The target is a DUF4065 domain-containing protein from Sphaerotilaceae, and the sequence here may be just one domain of it. The binding site combines a helical stretch with neighboring loops, offering both hydrophobic and polar side chains. The binder is a 67-residue minibinder.

Target sequence: MPYSPAIVANAVLYRAKQHGLYVSHLKLQKLMFFTHAWRLALHNRAAVEERPEAWEYGPIFSTLYHRLKGSGHEQLRDYIATVQPQTNAYAELMPSPGDAGFWRILDQVVDRYGPLNALQLCTMSHQPGGAWDQARKLKQATIPDETIRSCFREMLK

Starting binder: MKKRYDELSSEDKKILKEIQFVLTQYYNKNGTYAVSTSKLFSLFKKYKKDKGEVIDEKEFEDFLNLF

Co-folded model of the target and the binder:
């Protein structure tokens, strides 16, 4: 079962802190996109329950974008709270610790992409013939999961 | 404070697109986007050689961190 954007974002922030990595809002968005993409390509499961949109500077999970847009380019230091519907309490939720498949994907994403800056990651997401590029050329507002899965599976060859 | 993308001038956006182009050329030749800032700046200067004023290395680093 996929997670909300905030839950996946918290997992990325958690692993980034463990590695001492600088993560701005837009870098977070790209790491989430690559986590979603590799989860689809390797496990045929969505990581994020929302489809990314094909914005000018790459894939964006728009509901999360609007929550974080006041941060600019600064490093994100705090986890993202979710209002729990039963209690109205705030909680900083994480993916299940027992979801070994998700955490393996995230660890590989953080290892491979975490050292890159946001512009490098954005440029990777723009690769000609890639998922973002196809959605832009077809004027699709969101990038379909099957397009993402197909493109990232091609990279395995 | 640093600029947001929607606050960038058209000249700033042109510079970002030129940096992305240089990075794409590096990928096409080397098969990776993992390149040091110093090397990328060197390639950017080479690209801009006859195309106008080149931003300094500090400004270049600032553009890399705009996101």

At the start, the binder's first helix lies against the target's L119, T123 and Q127, while its two ends reach toward the target's Y57, H73 and S24. Each design makes swaps in the current lead, which is initially this starting binder. However plausible they look, all structures and binding effects here are computed predictions, not measurements.

## Design 1: R4F+E11S

The binder's R4, in the N-terminal loop, only grazes the target's K69, and E11 in the first helix has no steady contact. Against the current lead, R4F+E11S is predicted to underperform by a wide margin. No reliable pose emerges. Both swaps remove a surface charge, but the sparse contacts do not explain the loss.

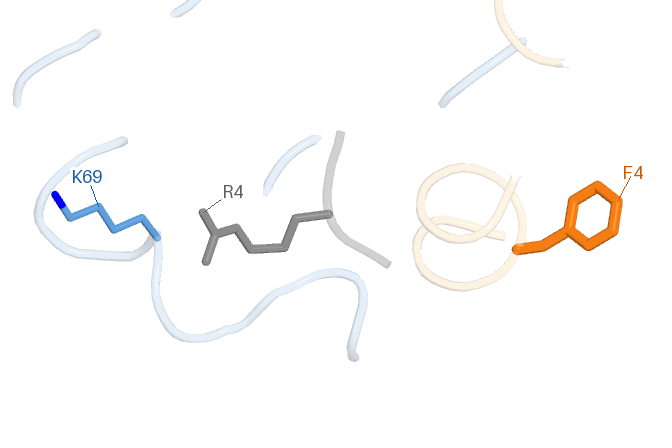
R4F near the target's K69, overlaid on the earlier pose, with the old side chain gray, the new one orange and target residues blue. Dashes in these pictures mark polar contacts in a single prediction; only those that persist from model to model count as bonds in the text.

## Design 2: L66F

The binder's L66, in the C-terminal tail, brushes the target's H73. With L66F, predicted binding comes out far weaker than for the current lead. The binder has no dependable placement. Phenylalanine is bulkier than leucine, though so light a contact gives little basis for blaming size.

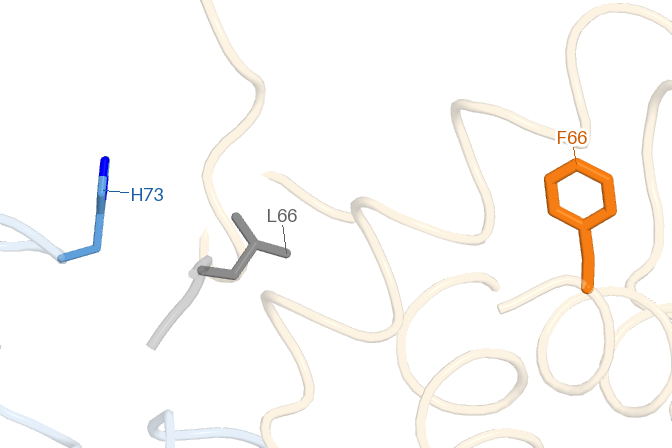
L66F beside the target's H73, overlaid on the earlier pose.

## Design 3: Q20M

Q20, in the binder's first helix, rests on the target's L119 and T123 and hydrogen-bonds to T123. It seems that Q20M, placed in the current lead, is strongly unfavorable to predicted binding. The pose becomes uncertain. Methionine has similar reach but no amide, so the lost hydrogen bond is a likely cause.

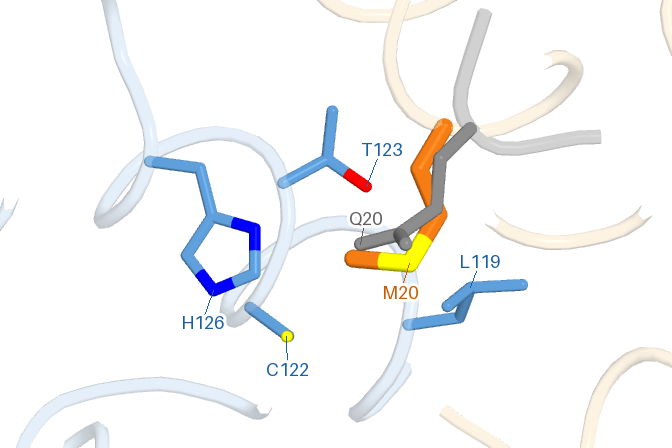
Q20M with the target's L119, C122, T123 and H126, overlaid on the earlier pose.

## Design 4: I19G+L66S

The binder's I19, in the first helix, sits against the target's L119, while L66 skims the target's H73. The pair is predicted to fall far short of the current lead. No trustworthy pose remains. Glycine removes hydrophobic contact and tends to destabilize helices, but serine may share the blame.

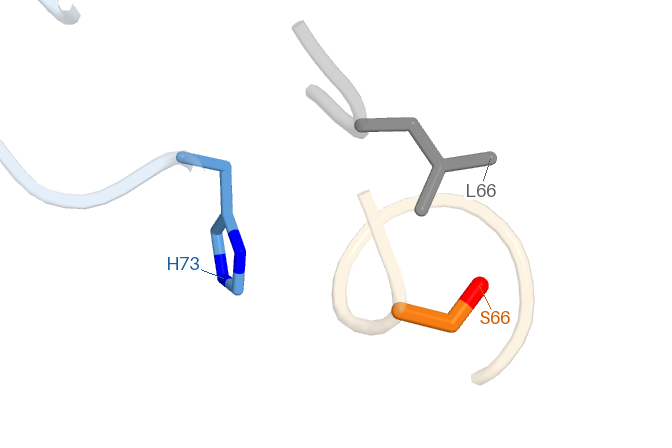
L66S beside the target's H73, overlaid on the earlier pose.

## Design 5: Y33F+A34H

In the loop after the binder's first helix, Y33 covers the target's T123 and M124, and its backbone hydrogen-bonds to the target's Q120. Its neighbor A34 lightly touches the target's L116 and Q120. With Y33F+A34H, computed binding is weaker than for the current lead. The placement is unreliable. One swap deletes a hydroxyl and the other adds bulk, and this design cannot separate their effects.

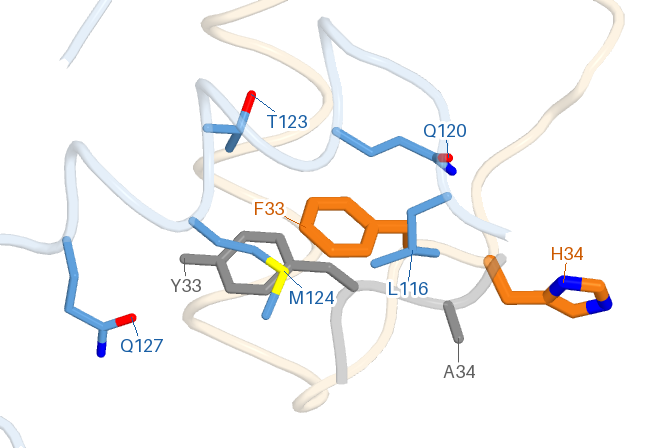
Y33F+A34H with the target's L116, Q120, T123, M124 and Q127.

## Design 6: Y27A

Y27, late in the binder's first helix, both leans on and hydrogen-bonds to the target's Q127. Y27A appears highly unfavorable to modelled binding in the current lead. No clear pose results, probably because a methyl group can replace neither the ring's surface nor its hydroxyl.

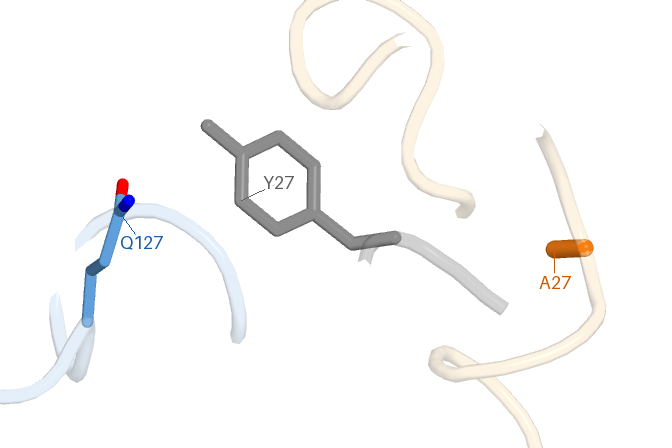
Y27A facing the target's Q127, overlaid on the earlier pose.

## Design 7: K2D

The binder's K2, in the N-terminal loop, lies against the target's H73. K2D is predicted to underperform the current lead severely. The model finds no convincing arrangement. Aspartate shortens the side chain and reverses its charge, and either change might disturb this contact.

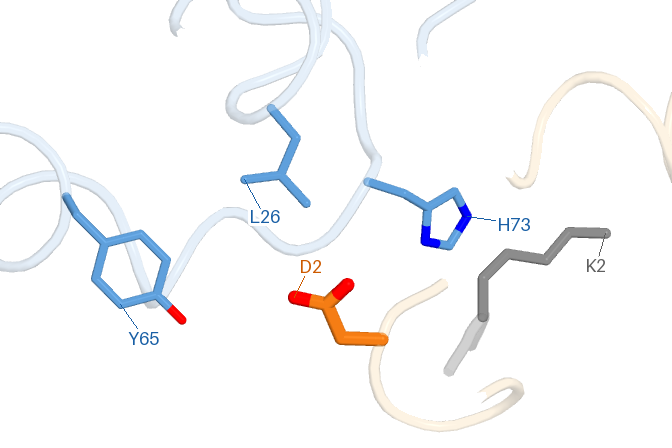
K2D with the target's L26, Y65 and H73, overlaid on the earlier pose.

## Design 8: N65A+F67I

In the binder's tail, N65 grazes the target's H73. F67 nestles against the target's Y57, A118 and L119, with a backbone hydrogen bond to S24. With N65A+F67I, expected binding is much weaker than for the current lead. The pose is unresolved. Branched isoleucine may fit poorly here, but the loss of the asparagine could also matter.

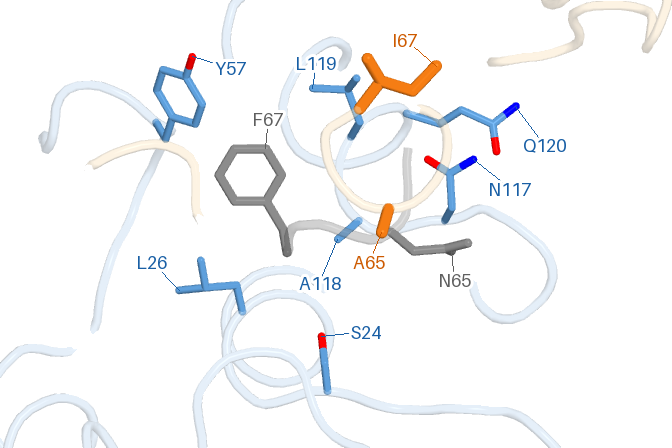
N65A+F67I with the target's S24, L26, Y57 and N117 through Q120, overlaid on the earlier pose.

## Design 9: I19V+Y27W

Both positions lie in the binder's first helix, I19 against the target's L119 and Y27 bonded to the target's Q127. Together, the swaps seem very unfavorable to predicted binding. There is no secure pose. Valine trims the hydrophobic contact, while tryptophan keeps aromatic character but changes the shape and hydrogen-bond geometry. Either could be responsible.

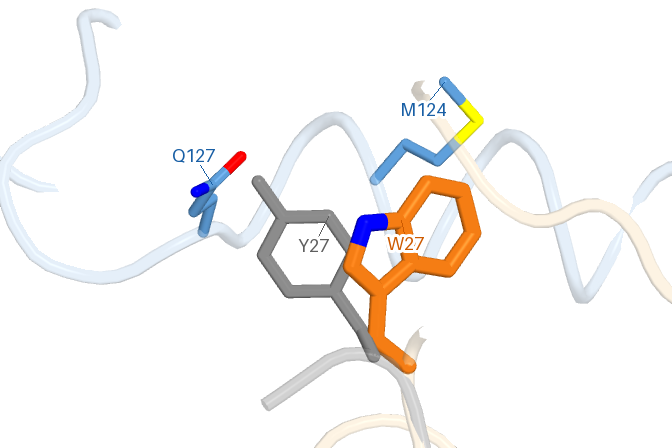
Y27W near the target's M124 and Q127, overlaid on the earlier pose.

## Design 10: Y33E

The binder's Y33 spreads over the target's T123 and M124, with its backbone bonded to the target's Q120. Y33E is predicted to trail the current lead badly. The binder finds no definite position. Glutamate could still make the backbone bond, so the likelier problem is a charge replacing a ring on a partly hydrophobic patch.

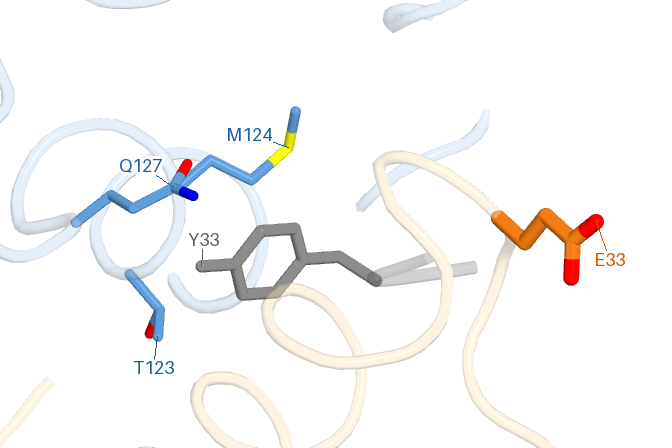
Y33E with the target's T123, M124 and Q127, overlaid on the earlier pose.

## Design 11: Y27S

This swap returns to the binder's Y27, which pairs with the target's Q127. With Y27S, modelled binding comes out far weaker than for the current lead. The pose is again doubtful. Serine keeps a hydroxyl, but probably cannot reach the target without the ring to hold it out.

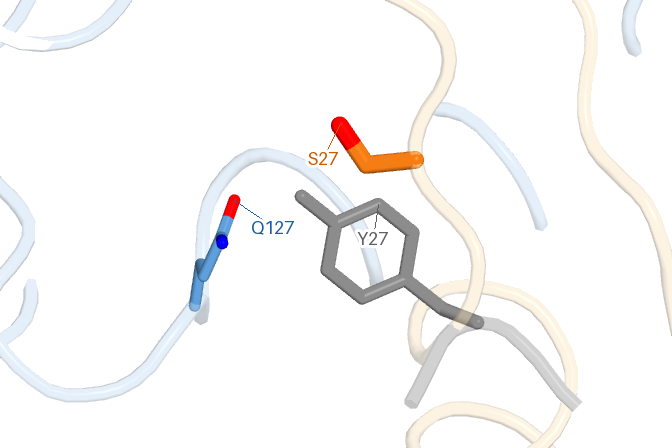
Y27S facing the target's Q127, overlaid on the earlier pose.

## Design 12: N28K

N28, in the binder's first helix, has no lasting contact with the target. N28K seems favorable to predicted binding, and this design becomes the current lead. The lysine makes no steady contact either, and the binder's F67 loses its packing on the target's A118 and L119. The contacts do not explain the gain, although lysine generally suits a helix better than asparagine does.

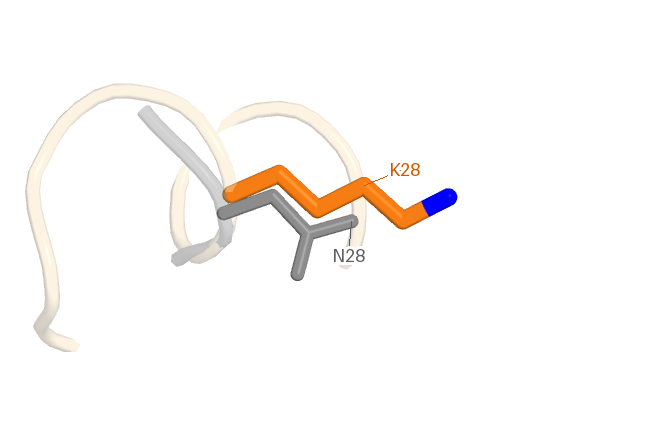
N28K, with no target residue close enough to be drawn.

## Design 13: F67Q

The binder's terminal F67 now rests on the target's L26, with its backbone bonded to the target's S24. F67Q is predicted to outperform the current lead by a wide margin, and is carried forward.

The glutamine hydrogen-bonds to the target's Y22 and to the backbone of E74, and lies against H73 and E74. Elsewhere, the binder's Y5 gains contact with the target's Y65, the binder's K13 forms a salt bridge with the target's E56, and the binder's L64 makes a backbone-to-backbone hydrogen bond with the target's A118. The amide probably gives the last residue a polar berth, letting the rest of the binder seat better.

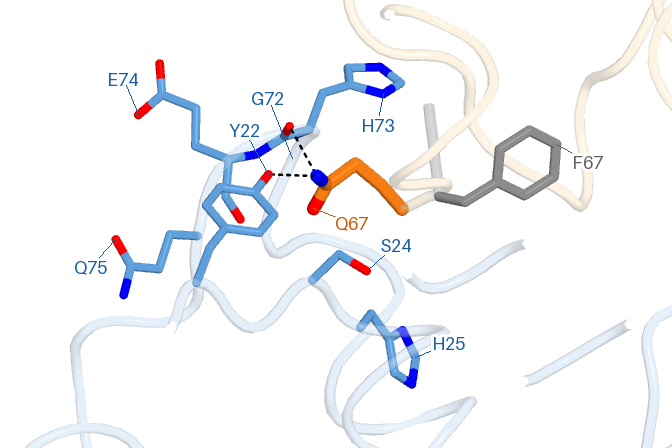
F67Q with the target's Y22, S24, H25 and G72 through Q75, with the old binder overlaid on the new pose.

## Design 14: L16V+L23I

In the binder's first helix, L16 touches the target's Y57 and L119, and L23 touches the target's Q120 and T123. With L16V+L23I, predicted binding is stronger than for the current lead, and both swaps are kept.

V16 retains the same partners, I23 adds the target's L119, and the binder's L40 in the second helix now meets the target's Q120. These beta-branched side chains may fit more snugly around L119, though neither swap can be credited alone.

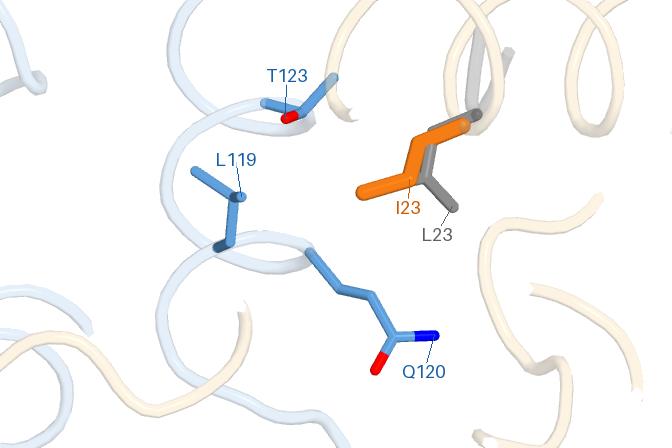
L23I with the target's L119, Q120 and T123.

## Design 15: K13G+L66N

K13, in the binder's first helix, forms a salt bridge with the target's E56. The binder's L66 by now sits on the target's L26, with its backbone bonded to S24. In the current lead, K13G+L66N appears strongly unfavorable to computed binding.

The pose shifts, leaving G13 just brushing the target's Y57 and N66 brushing H73 and E74. The binder's K17 picks up the salt bridge and its Q67 takes the bond to S24, while its D6 loses hold of the target's Y65. These substitute contacts apparently cannot make up for losing a charged anchor and a hydrophobic one together.

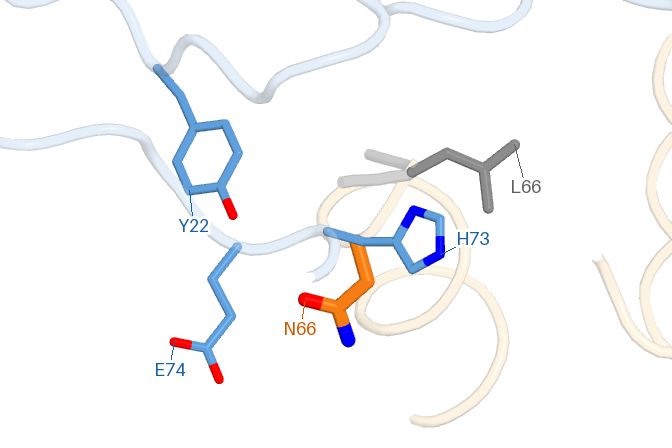
L66N with the target's Y22, H73 and E74, with the old binder overlaid on the new pose.

## Design 16: K13I

Here the binder's K13, partner of the target's E56, changes alone. K13I is predicted to underperform the current lead heavily. Isoleucine only skims the target's Y57, and the pose moves. The binder's Y5 leaves the target's W55, I60 and Y65 and meets C122 instead. This suggests that the salt bridge helps hold the whole N-terminal region in place.

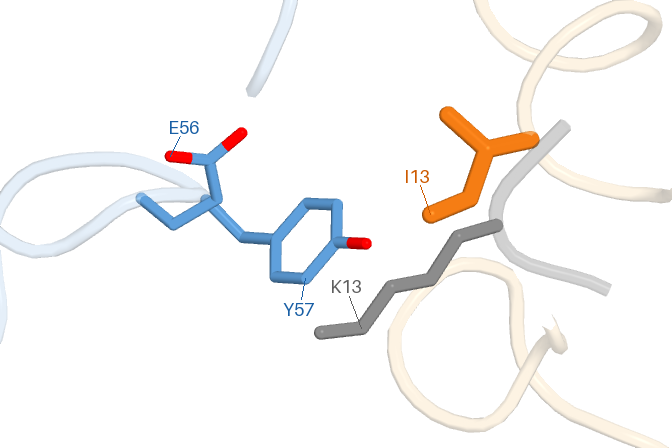
K13I with the target's E56 and Y57.

## Design 17: Q67F

The binder's Q67 hydrogen-bonds to the target's Y22, and this swap restores the original residue. With Q67F, expected binding comes out far weaker than for the current lead.

Phenylalanine returns to the target's L26, Y57 and L119, with its backbone bonded to S24. Meanwhile, the binder's Y5 loses the target's I60, and the binder's D6 loses the target's Y65. The ring seems to draw the tail into an arrangement that costs contacts at the binder's other end.

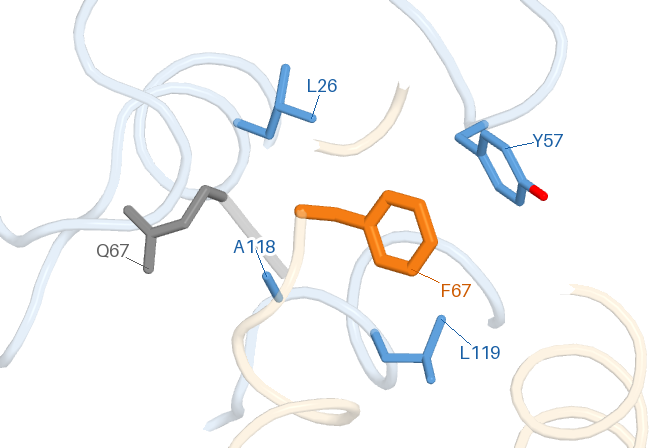
Q67F with the target's L26, Y57, A118 and L119, with the old binder overlaid on the new pose.

## Design 18: K2Q+Y33F

The binder's K2 now only grazes the target's H73, while Y33 still covers the target's T123 and M124 and bonds to Q120 through its backbone. K2Q+Y33F seems inconsequential for predicted binding, so the current lead stays.

Q2 brushes the target's Y22, and F33 keeps the tyrosine's contacts while adding the target's Q127. The hydroxyl therefore looks dispensable. That casts suspicion on A34H in design 5, although the surrounding sequence was different then.

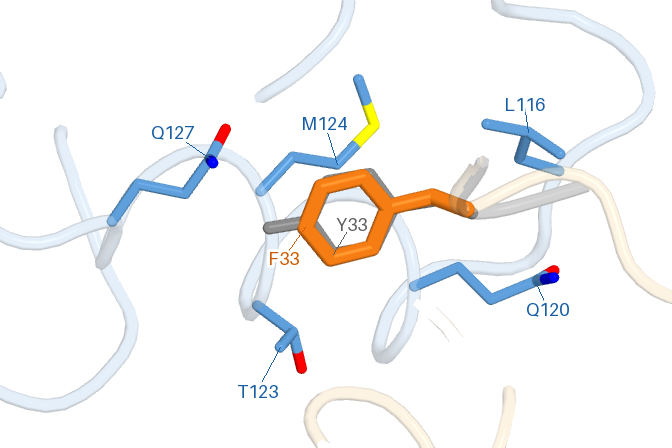
Y33F with the target's L116, Q120, T123, M124 and Q127.

## The resulting binder

The best overall is design 14, which carries L16V+L23I+N28K+F67Q. It is predicted to bind far better than the starting binder, and its interface is modelled with confidence.

Final binder: MKKRYDELSSEDKKIVKEIQFVITQYYKKNGTYAVSTSKLFSLFKKYKKDKGEVIDEKEFEDFLNLQ

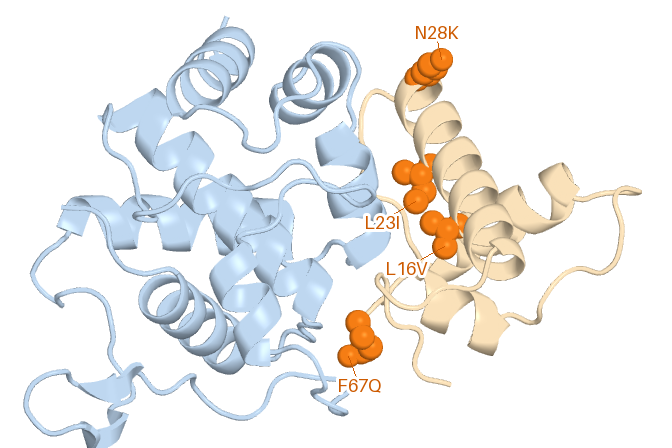
The whole final complex, with the target pale blue, the binder pale orange and the side chains that differ from the start as orange spheres.

## What this target wants

The predictions favor hydrophobic side chains around the target's L119, supplied by the binder's V16, I19, I23 and L64. Beside them, they favor glutamine at binder position 20, bonding to the target's T123 and H126, and tyrosine at 27 for the target's Q127. Binder position 33 suits an aromatic ring over the target's T123 and M124, with or without a hydroxyl.

Toward the N-terminus, the predictions favor lysine at binder position 13, opposite the target's E56. In the final model, the binder's Y5 fills the patch formed by the target's L26, W55, Y57, I60 and Y65, and the binder's D6 bonds to Y65, though neither was swapped. In the tail, leucine at 66 against the target's L26 and glutamine at 67 bonding to the target's Y22 are preferred. Lysine at binder position 28 helps without any steady contact.

The predictions argue against removing the binder's charge at 13 or amide at 20, shrinking 27, placing an acid at 2 or 33, and putting phenylalanine at 66 or 67. The early losses deserve some caution, since even peripheral swaps unsettled the starting pose, which may simply have been fragile.